# Mutating a minibinder against a putative pre-16S rRNA nuclease

The target is a putative pre-16S rRNA nuclease from the Patescibacteria group.

Target sequence: MKGKTTIMNMGRVLAIDYGTKRVGLATAWAGLAEPLKVIQNDGTNALYATLQAVIEEIRPELIVVGLSENEMAEQTRTFVKNLKEYLWQSMEAVPEFVFTDETLSSAEVQRKLKEAGHRDLRQEMIDHYAAAQFLQEYLDLHQSSESQ

Starting binder: NMTADEIEALVESGDVTDEEYDEADDALLDMMYDGFEALEESDDEEDKKEINRMIYRAFSLMVDLFRVHRQ

A model of the two together, with the target as the first chain:
Amino acid sequence: MKGKTTIMNMGRVLAIDYGTKRVGLATAWAGLAEPLKVIQNDGTNALYATLQAVIEEIRPELIVVGLSENEMAEQTRTFVKNLKEYLWQSMEAVPEFVFTDETLSSAEVQRKLKEAGHRDLRQEMIDHYAAAQFLQEYLDLHQSSESQ
Amino acid sequence: NMTADEIEALVESGDVTDEEYDEADDALLDMMYDGFEALEESDDEEDKKEINRMIYRAFSLMVDLFRVHRQ
Repeated sequence: MKGKTTIMNMGRVLAIDYGTKRVGLATAWAGLAEPLKVIQNDGTNALYATLQAVIEEIRPELIVVGLSENEMAEQTRTFVKNLKEYLWQSMEAVPEFVFTDETLSSAEVQRKLKEAGHRDLRQEMIDHYAAAQFLQEYLDLHQSSESQ
Repeated sequence: NMTADEIEALVESGDVTDEEYDEADDALLDMMYDGFEALEESDDEEDKKEINRMIYRAFSLMVDLFRVHRQ
């Protein structure tokens, strides 16, 4: 296997659920994902500085970024490119970034919650849950080989 | 109402009827609403951590339930 096995079994992982107004974060250790927090996105370099501080605190070996299949995916790829460029100027070592497709199931659940309740509060309160959920799925697919 | 443990067992079974889906989905939605209200009312950070874990579990089960039902 062309070097794919080592990263998925190691260390702390950070997940980023990028949105134009809010960014949801989750972490994982030993294959178990947990929601971390939601941070505001005002469209400036302040977001990158905040993310650098989180990355320096968490010290992840891998950063997993969720991708949707719409216009948001293109914005997410641009965000990651810009974040990497920012980090390269500021840090001695920049963690590896990988993308994972955010499933329709997650998107539908988020949409349902947004429509069913107090929109602003629920958006703020769920982005990190969504990040933890797709991180857990990613880890299960890349660390689990217990299927029989 | 179904409990989170019962819903988890239902998801793990891999065979969810439309009626089971509707009942479980409603229960999970109620759990999340109750959790959000509890967060707004809580002044204790350790209490908030437990509430957040409950909400996250419910969210995760909703995703898994939707996926299994769609298969």

All structures and binding effects here are computed, and none has been measured.

## Y56->D, V63->A and R67->Y

On the binder, Y56 lies against target P35, Y129 and A132, V63 touches target S105, S106, V109 and Q133, and R67 forms a salt bridge with target E137. (Throughout, mutated residues are the binder's, and their partners are the target's.) This candidate is predicted to bind more weakly. D56 loses a hydrogen bond to the A132 backbone, A63 covers less surface, and Y67 gives up the salt bridge. Any of these could contribute.

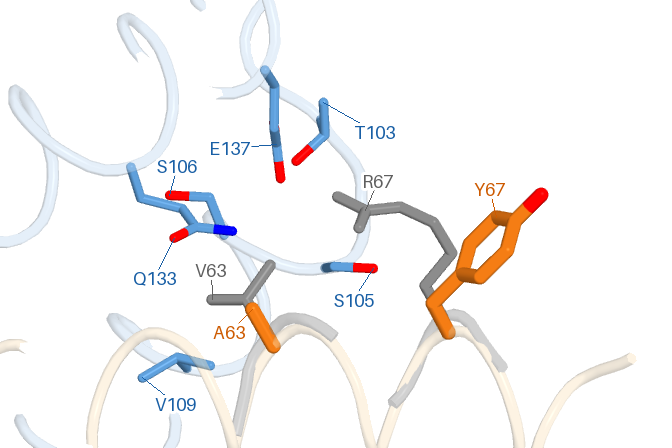
V63->A and R67->Y near target S105, Q133 and E137, with old side chains gray, new ones orange and target residues blue. The close-ups each come from a single predicted structure, whose polar contacts are dashed; the text goes by what most predictions agree on, which may be fewer bonds.

## F36->W

F36, in the binder's second helix, rests on R122, M125 and I126. The mutation is predicted to strengthen binding, making this the best design so far. W36 keeps R122 and I126 but leaves M125, while binder Y56 picks up Q133. The broader ring may cover this patch better, though the contacts show no clear gain.

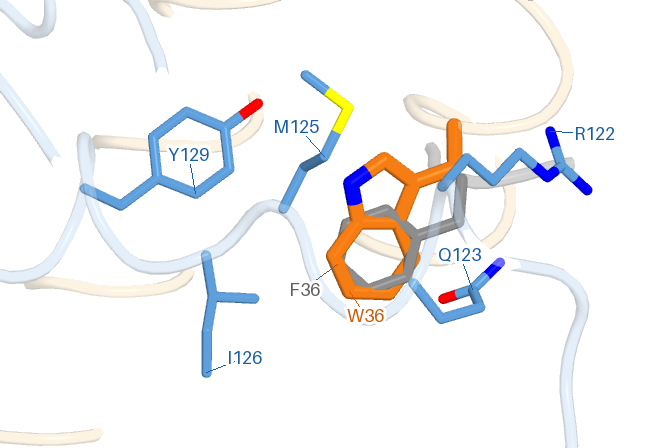
F36->W beside target R122, M125 and I126.

## D25->E, W36->F and M62->W

D25 pairs with K112, W36 sits on R122 and I126, and M62, in the third helix, touches V109 and L113. The combination underperforms badly in silico. E25 keeps the salt bridge, F36 reaches L121 and Y129, and W62 adds K112. However, the binder shifts, and its M32 and F59 leave L113, perhaps displaced by the bulky W62.

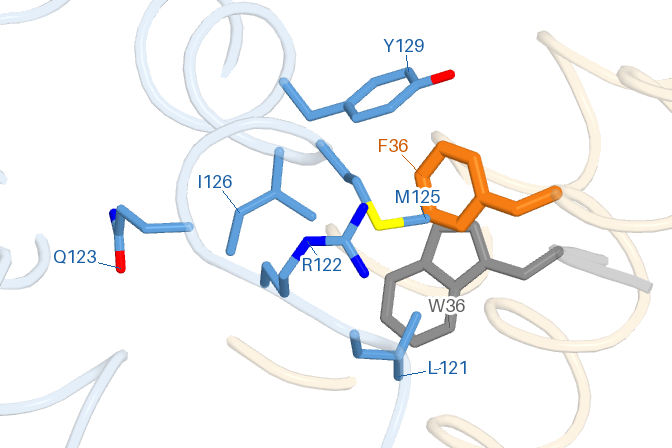
W36->F among target L121, M125, I126 and Y129.

## M32->L, Y33->D and M62->F

M32 contacts L113, Y33 contacts R119, and M62 lies on V109 and L113. Predicted binding is much weaker. L32 holds its contact and F62 adds K112, but D33 has no stable partner. Losing the tyrosine's packing or putting a rigid ring at 62 could each be responsible.

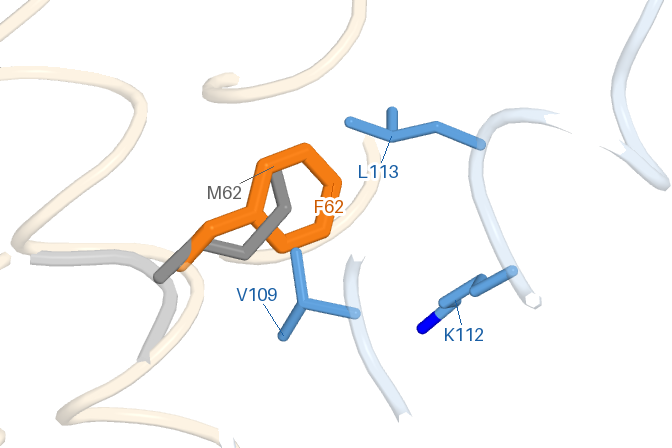
M62->F next to target V109, K112 and L113.

## W36->L, L39->M and F59->H

W36 covers R122 and I126, L39 grazes Y129, and F59 nestles among V109, Q110, L113, Y129, A130 and Q133. These mutations are predicted to weaken binding sharply. L36 touches only M125, and M39 stays peripheral. H59 hydrogen-bonds to Q110 but loses L113 and A130, probably a poor trade in a largely nonpolar pocket.

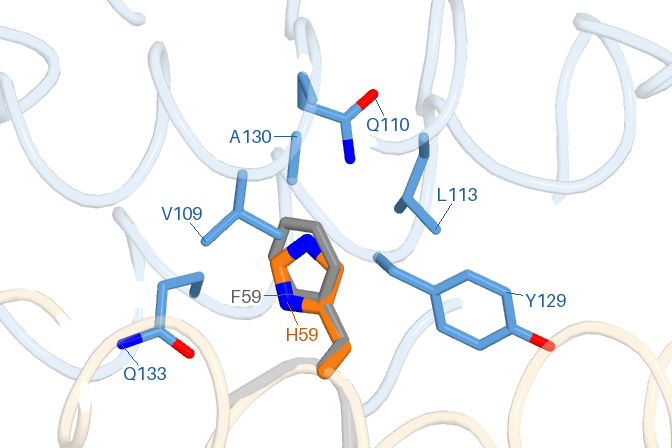
F59->H surrounded by target V109, Q110, L113 and Y129.

## F66->N

Late in the third helix, F66 lies across S105, E108 and V109. Asparagine underperforms in silico. It only brushes E108, V109 and K112, suggesting that a small polar group cannot replace the ring's flat packing surface.

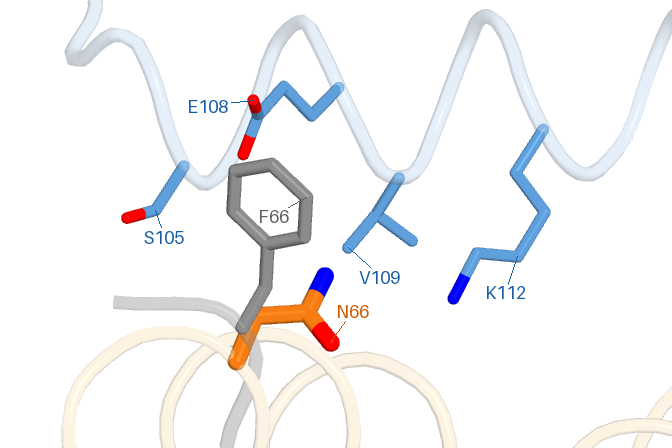
F66->N near target S105, E108 and V109.

## F66->Y

The same ring, resting on S105, E108 and V109, now gains a hydroxyl. Predicted binding is essentially unchanged, and F66 stays. Y66 still lies on S105 and E108, so the ring seems to do the work, with the hydroxyl merely tolerated.

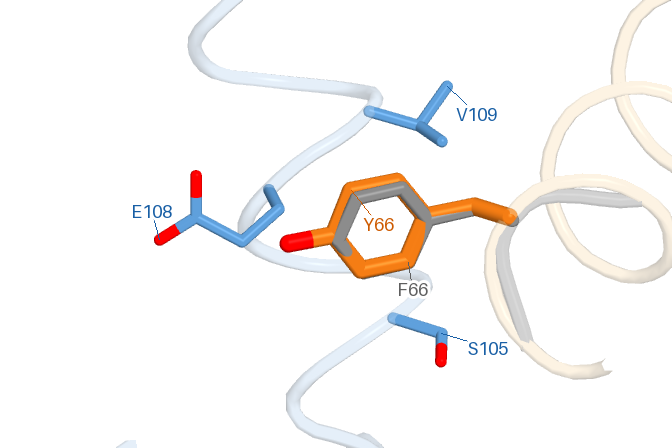
F66->Y near target S105, E108 and V109.

## M62->Y

M62, against V109 and L113, is mutated alone. The candidate is predicted to bind far more weakly. Y62 keeps both contacts and even hydrogen-bonds to K112, but binder F59 loses Q110 and binder V63 loses S105 and S106. A ring here probably disturbs its neighbors' seating by more than a hydrogen bond can repay.

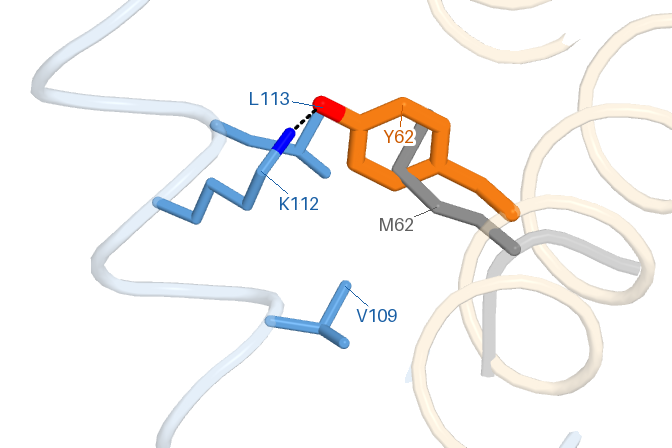
M62->Y beside target V109, K112 and L113.

## D25->Q, M32->E and Y33->L

D25 makes the K112 salt bridge, M32 touches L113, and Y33 touches R119. In silico, this set underperforms by a wide margin. Q25 meets K112 without the charge pairing, E32 puts a carboxylate against nonpolar L113, and L33 only skims G117 and H118. All are plausible costs.

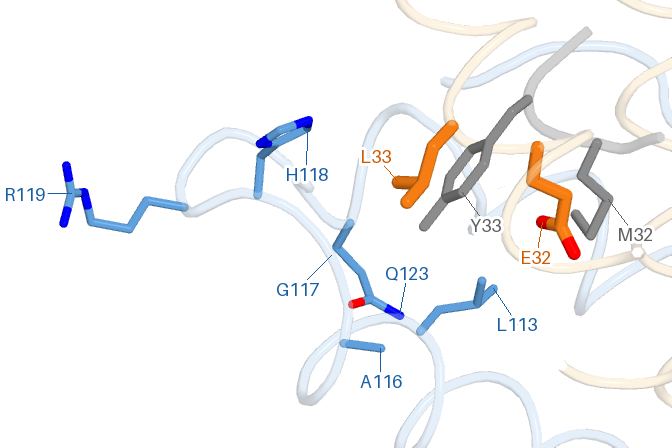
Y33->L and M32->E near target L113, G117, H118 and R119.

## W36->F, M54->A and M62->W

W36 contacts R122 and I126, M54 has no steady partner, and M62 contacts V109 and L113. Binding is predicted to weaken greatly. F36 moves onto L121, M125 and Y129, while A54 stays out of contact. With W62 present, binder M32 and F59 again lose L113. Given the M62->Y result, the ring at 62 is the leading suspect.

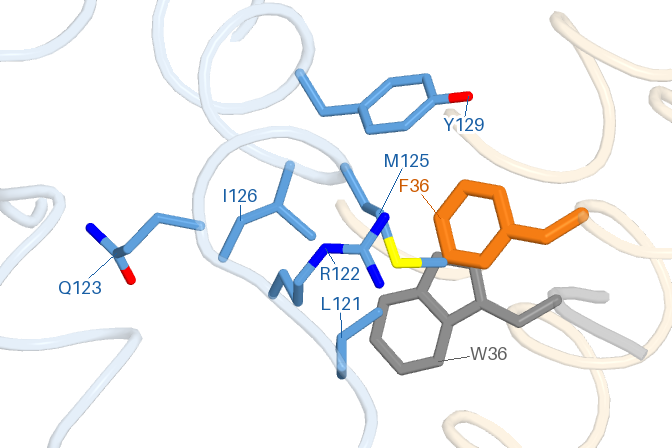
W36->F beside target L121, M125 and Y129.

## M62->I

Isoleucine replaces the methionine lying on V109 and L113. This mutation is predicted to weaken binding. I62 reaches only V109, and binder F59 loses Q110 and L113. Being nonpolar is apparently not enough, since a side chain branched next to the backbone may lack the necessary reach.

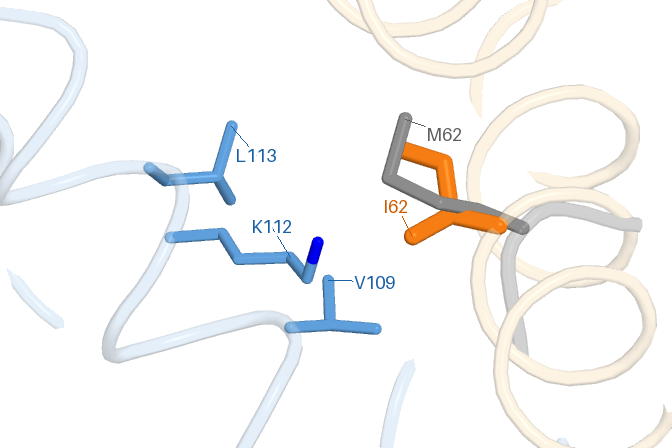
M62->I beside target V109, K112 and L113.

## V63->L

V63 sits against S105, S106 and V109. With leucine, the design is predicted to bind much more weakly. L63 keeps those contacts and adds Q133, while binder Y56 loses Q133. Crowding is possible, but the contacts do not explain so large a drop.

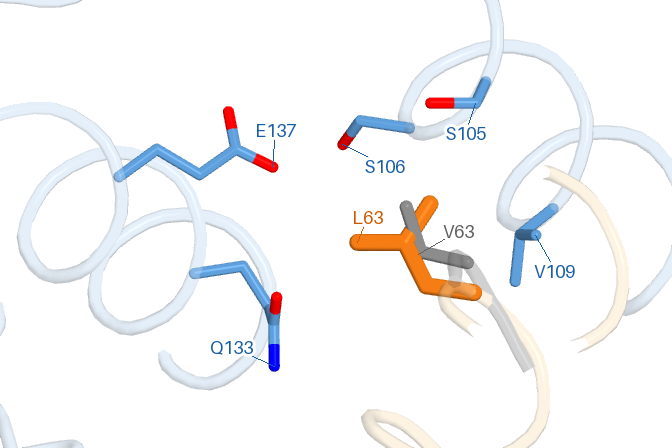
V63->L among target S105, S106, V109 and Q133.

## D30->Q, W36->F and Y56->V

D30 has no steady partner, and W36 lies on R122 and I126. Y56 touches P35, Y129, A132 and Q133 and hydrogen-bonds to the A132 backbone. This candidate outperforms in silico and becomes the best design so far, with all three mutations carried forward.

Q30 grazes H118, V56 touches only A132, and F36 spans L121, M125, I126 and Y129. The binder shifts, bringing its L29 onto K112 and L113 and its Y21 into a hydrogen bond with K112. A smaller nonpolar residue at 56 may allow this seating, but no mutation can be credited alone.

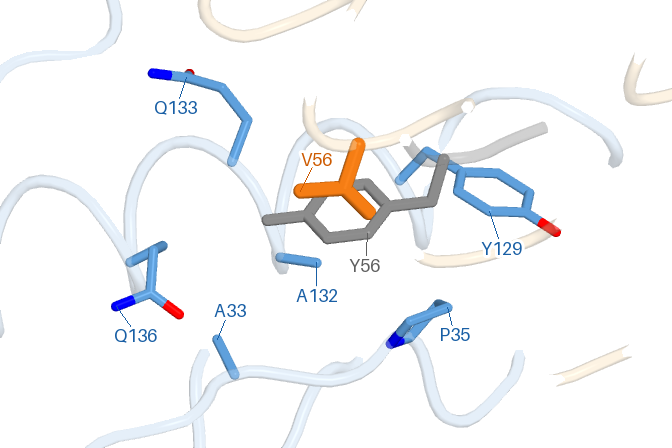
Y56->V near target P35, Y129, A132 and Q133.

## F59->Y

In the new arrangement, F59 contacts V109, Y129, A130 and Q133. Tyrosine is predicted to weaken binding. Y59 hydrogen-bonds to S106 and Q110 but leaves Y129, and the binder shifts, separating its L29 from K112 and its F36 from L121. Satisfying the hydroxyl may, in this case, cost packing elsewhere.

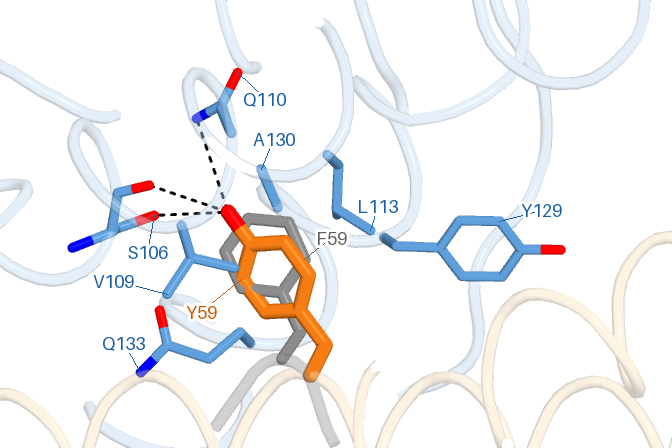
F59->Y among target S106, Q110 and Y129.

## F59->Y, S60->T and F66->Y

F59 occupies the same pocket, S60 brushes Q133, and F66 now rests on T103 and L104. The candidate performs about equally in silico and is not kept. Both tyrosines retain the phenylalanines' contacts, and T60 settles against Q133. Y59 therefore seems tolerable when it preserves the original packing, though which accompanying mutation permits that is unclear.

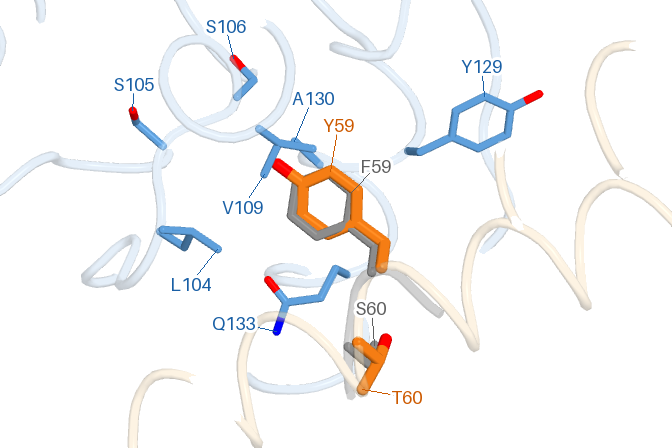
F59->Y and S60->T near target V109, Y129 and Q133.

## L29->V, I55->T and F59->E

L29 lies on K112 and L113, I55 on Y129, and F59 between V109, Y129, A130 and Q133. Predicted binding weakens severely. The binder shifts, V29 hardly reaches L113 or A116, and T55 stays on Y129. E59 hydrogen-bonds to Q110 but loses V109 and A130. Putting a charge in this pocket while trimming nonpolar contacts is probably costly.

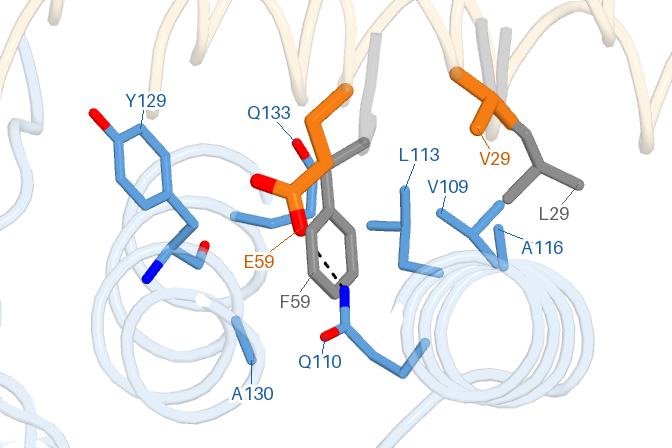
F59->E and L29->V near target V109, Q110, L113 and Y129.

## D22->E, D64->S and R67->K

D22 has no stable partner, and D64 sits near the like-charged E137. R67 forms salt bridges with D101 and E137 and hydrogen-bonds to T103. This candidate is predicted to bind far more weakly. E22 and S64 make no steady contacts, and K67 keeps E137 but loses D101 and the hydrogen bond. Lysine likely cannot span as many partners as arginine's broad guanidinium group.

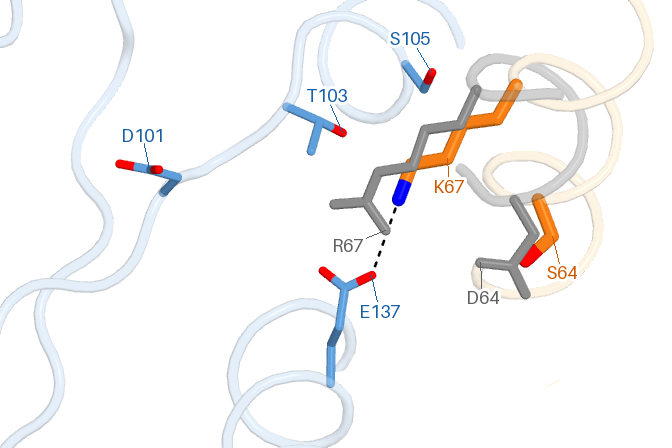
R67->K and D64->S near target D101, T103 and E137.

## Y33->F, N52->H and D64->S

Y33 touches H118 and L121, N52 lies against P35 and hydrogen-bonds to Y129, and D64 neighbors E137. The set underperforms heavily in silico. F33 trades L121 for A116, and H52 keeps the hydrogen bond but packs only on P35. S64 removes an apparent repulsion, yet both candidates carrying it fare poorly, so its own effect remains unresolved.

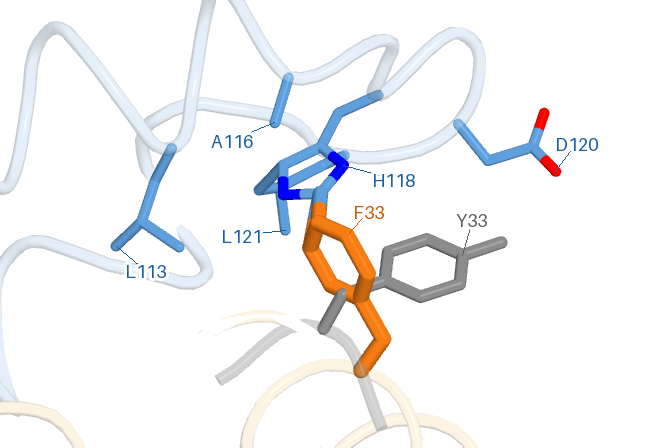
Y33->F near target A116, H118 and L121.

## M32->F, F59->L and M62->L

M32 touches V109, F59 fills its pocket beside Y129, and M62 contacts L104 and K112. Predicted binding stays about level, and the mutations are not kept. L59 loses V109 and A130, and L62 only grazes L104, while F32 spreads over V109, L113 and I126. The new ring may compensate for the contacts given up.

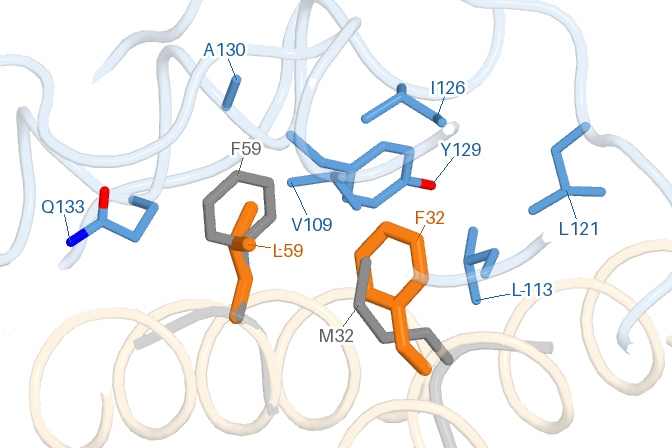
F59->L and M32->F among target V109, L113, I126 and Y129.

## What this target wants from a binder

The best design overall comes from D30->Q, W36->F and Y56->V. Since position 36 returns to phenylalanine, it differs from the start only at 30 and 56. It is predicted to bind far more tightly than the starting binder, with a confidently modelled interface.

Final binder: NMTADEIEALVESGDVTDEEYDEADDALLQMMYDGFEALEESDDEEDKKEINRMIVRAFSLMVDLFRVHRQ

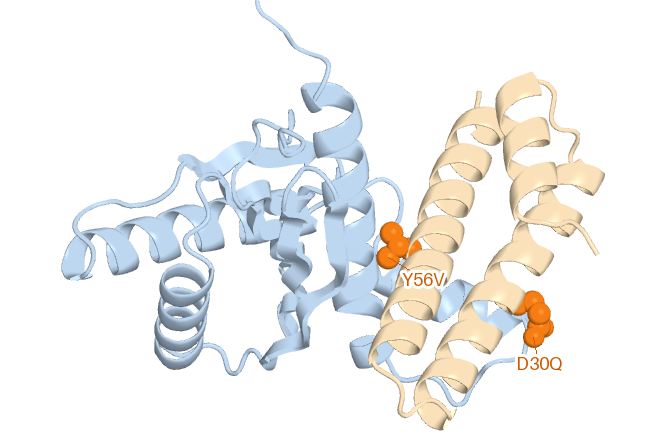
The final complex, with the target pale blue, the binder pale orange and side chains that differ from the start as orange spheres.

The predictions favor a nonpolar core. Binder F59 sits between target V109, Y129 and A130, an aromatic at binder 36 covers the patch around target I126, and binder L29, M32 and I55 add packing. Leucine at 59 holds level in a candidate that also has a ring at 32. Binder 66 suits phenylalanine or tyrosine, 62 suits flexible methionine, and 63 suits valine. Valine at 56 does well alongside Q30 and F36.

Around that core, the models favor keeping binder D25 and Y21 against target K112, binder N52 against target Y129, binder Y33 against target H118 and L121, and binder R67 between target D101 and E137.

The clearest things to avoid are aromatics or isoleucine at binder 62, leucine at 63 and asparagine at 66. Charges at 32 or 59, histidine at 59 and lysine at 67 also look unfavorable, although they appear only in combinations. An added hydrogen bond is not predicted to be worth disturbing the surrounding packing.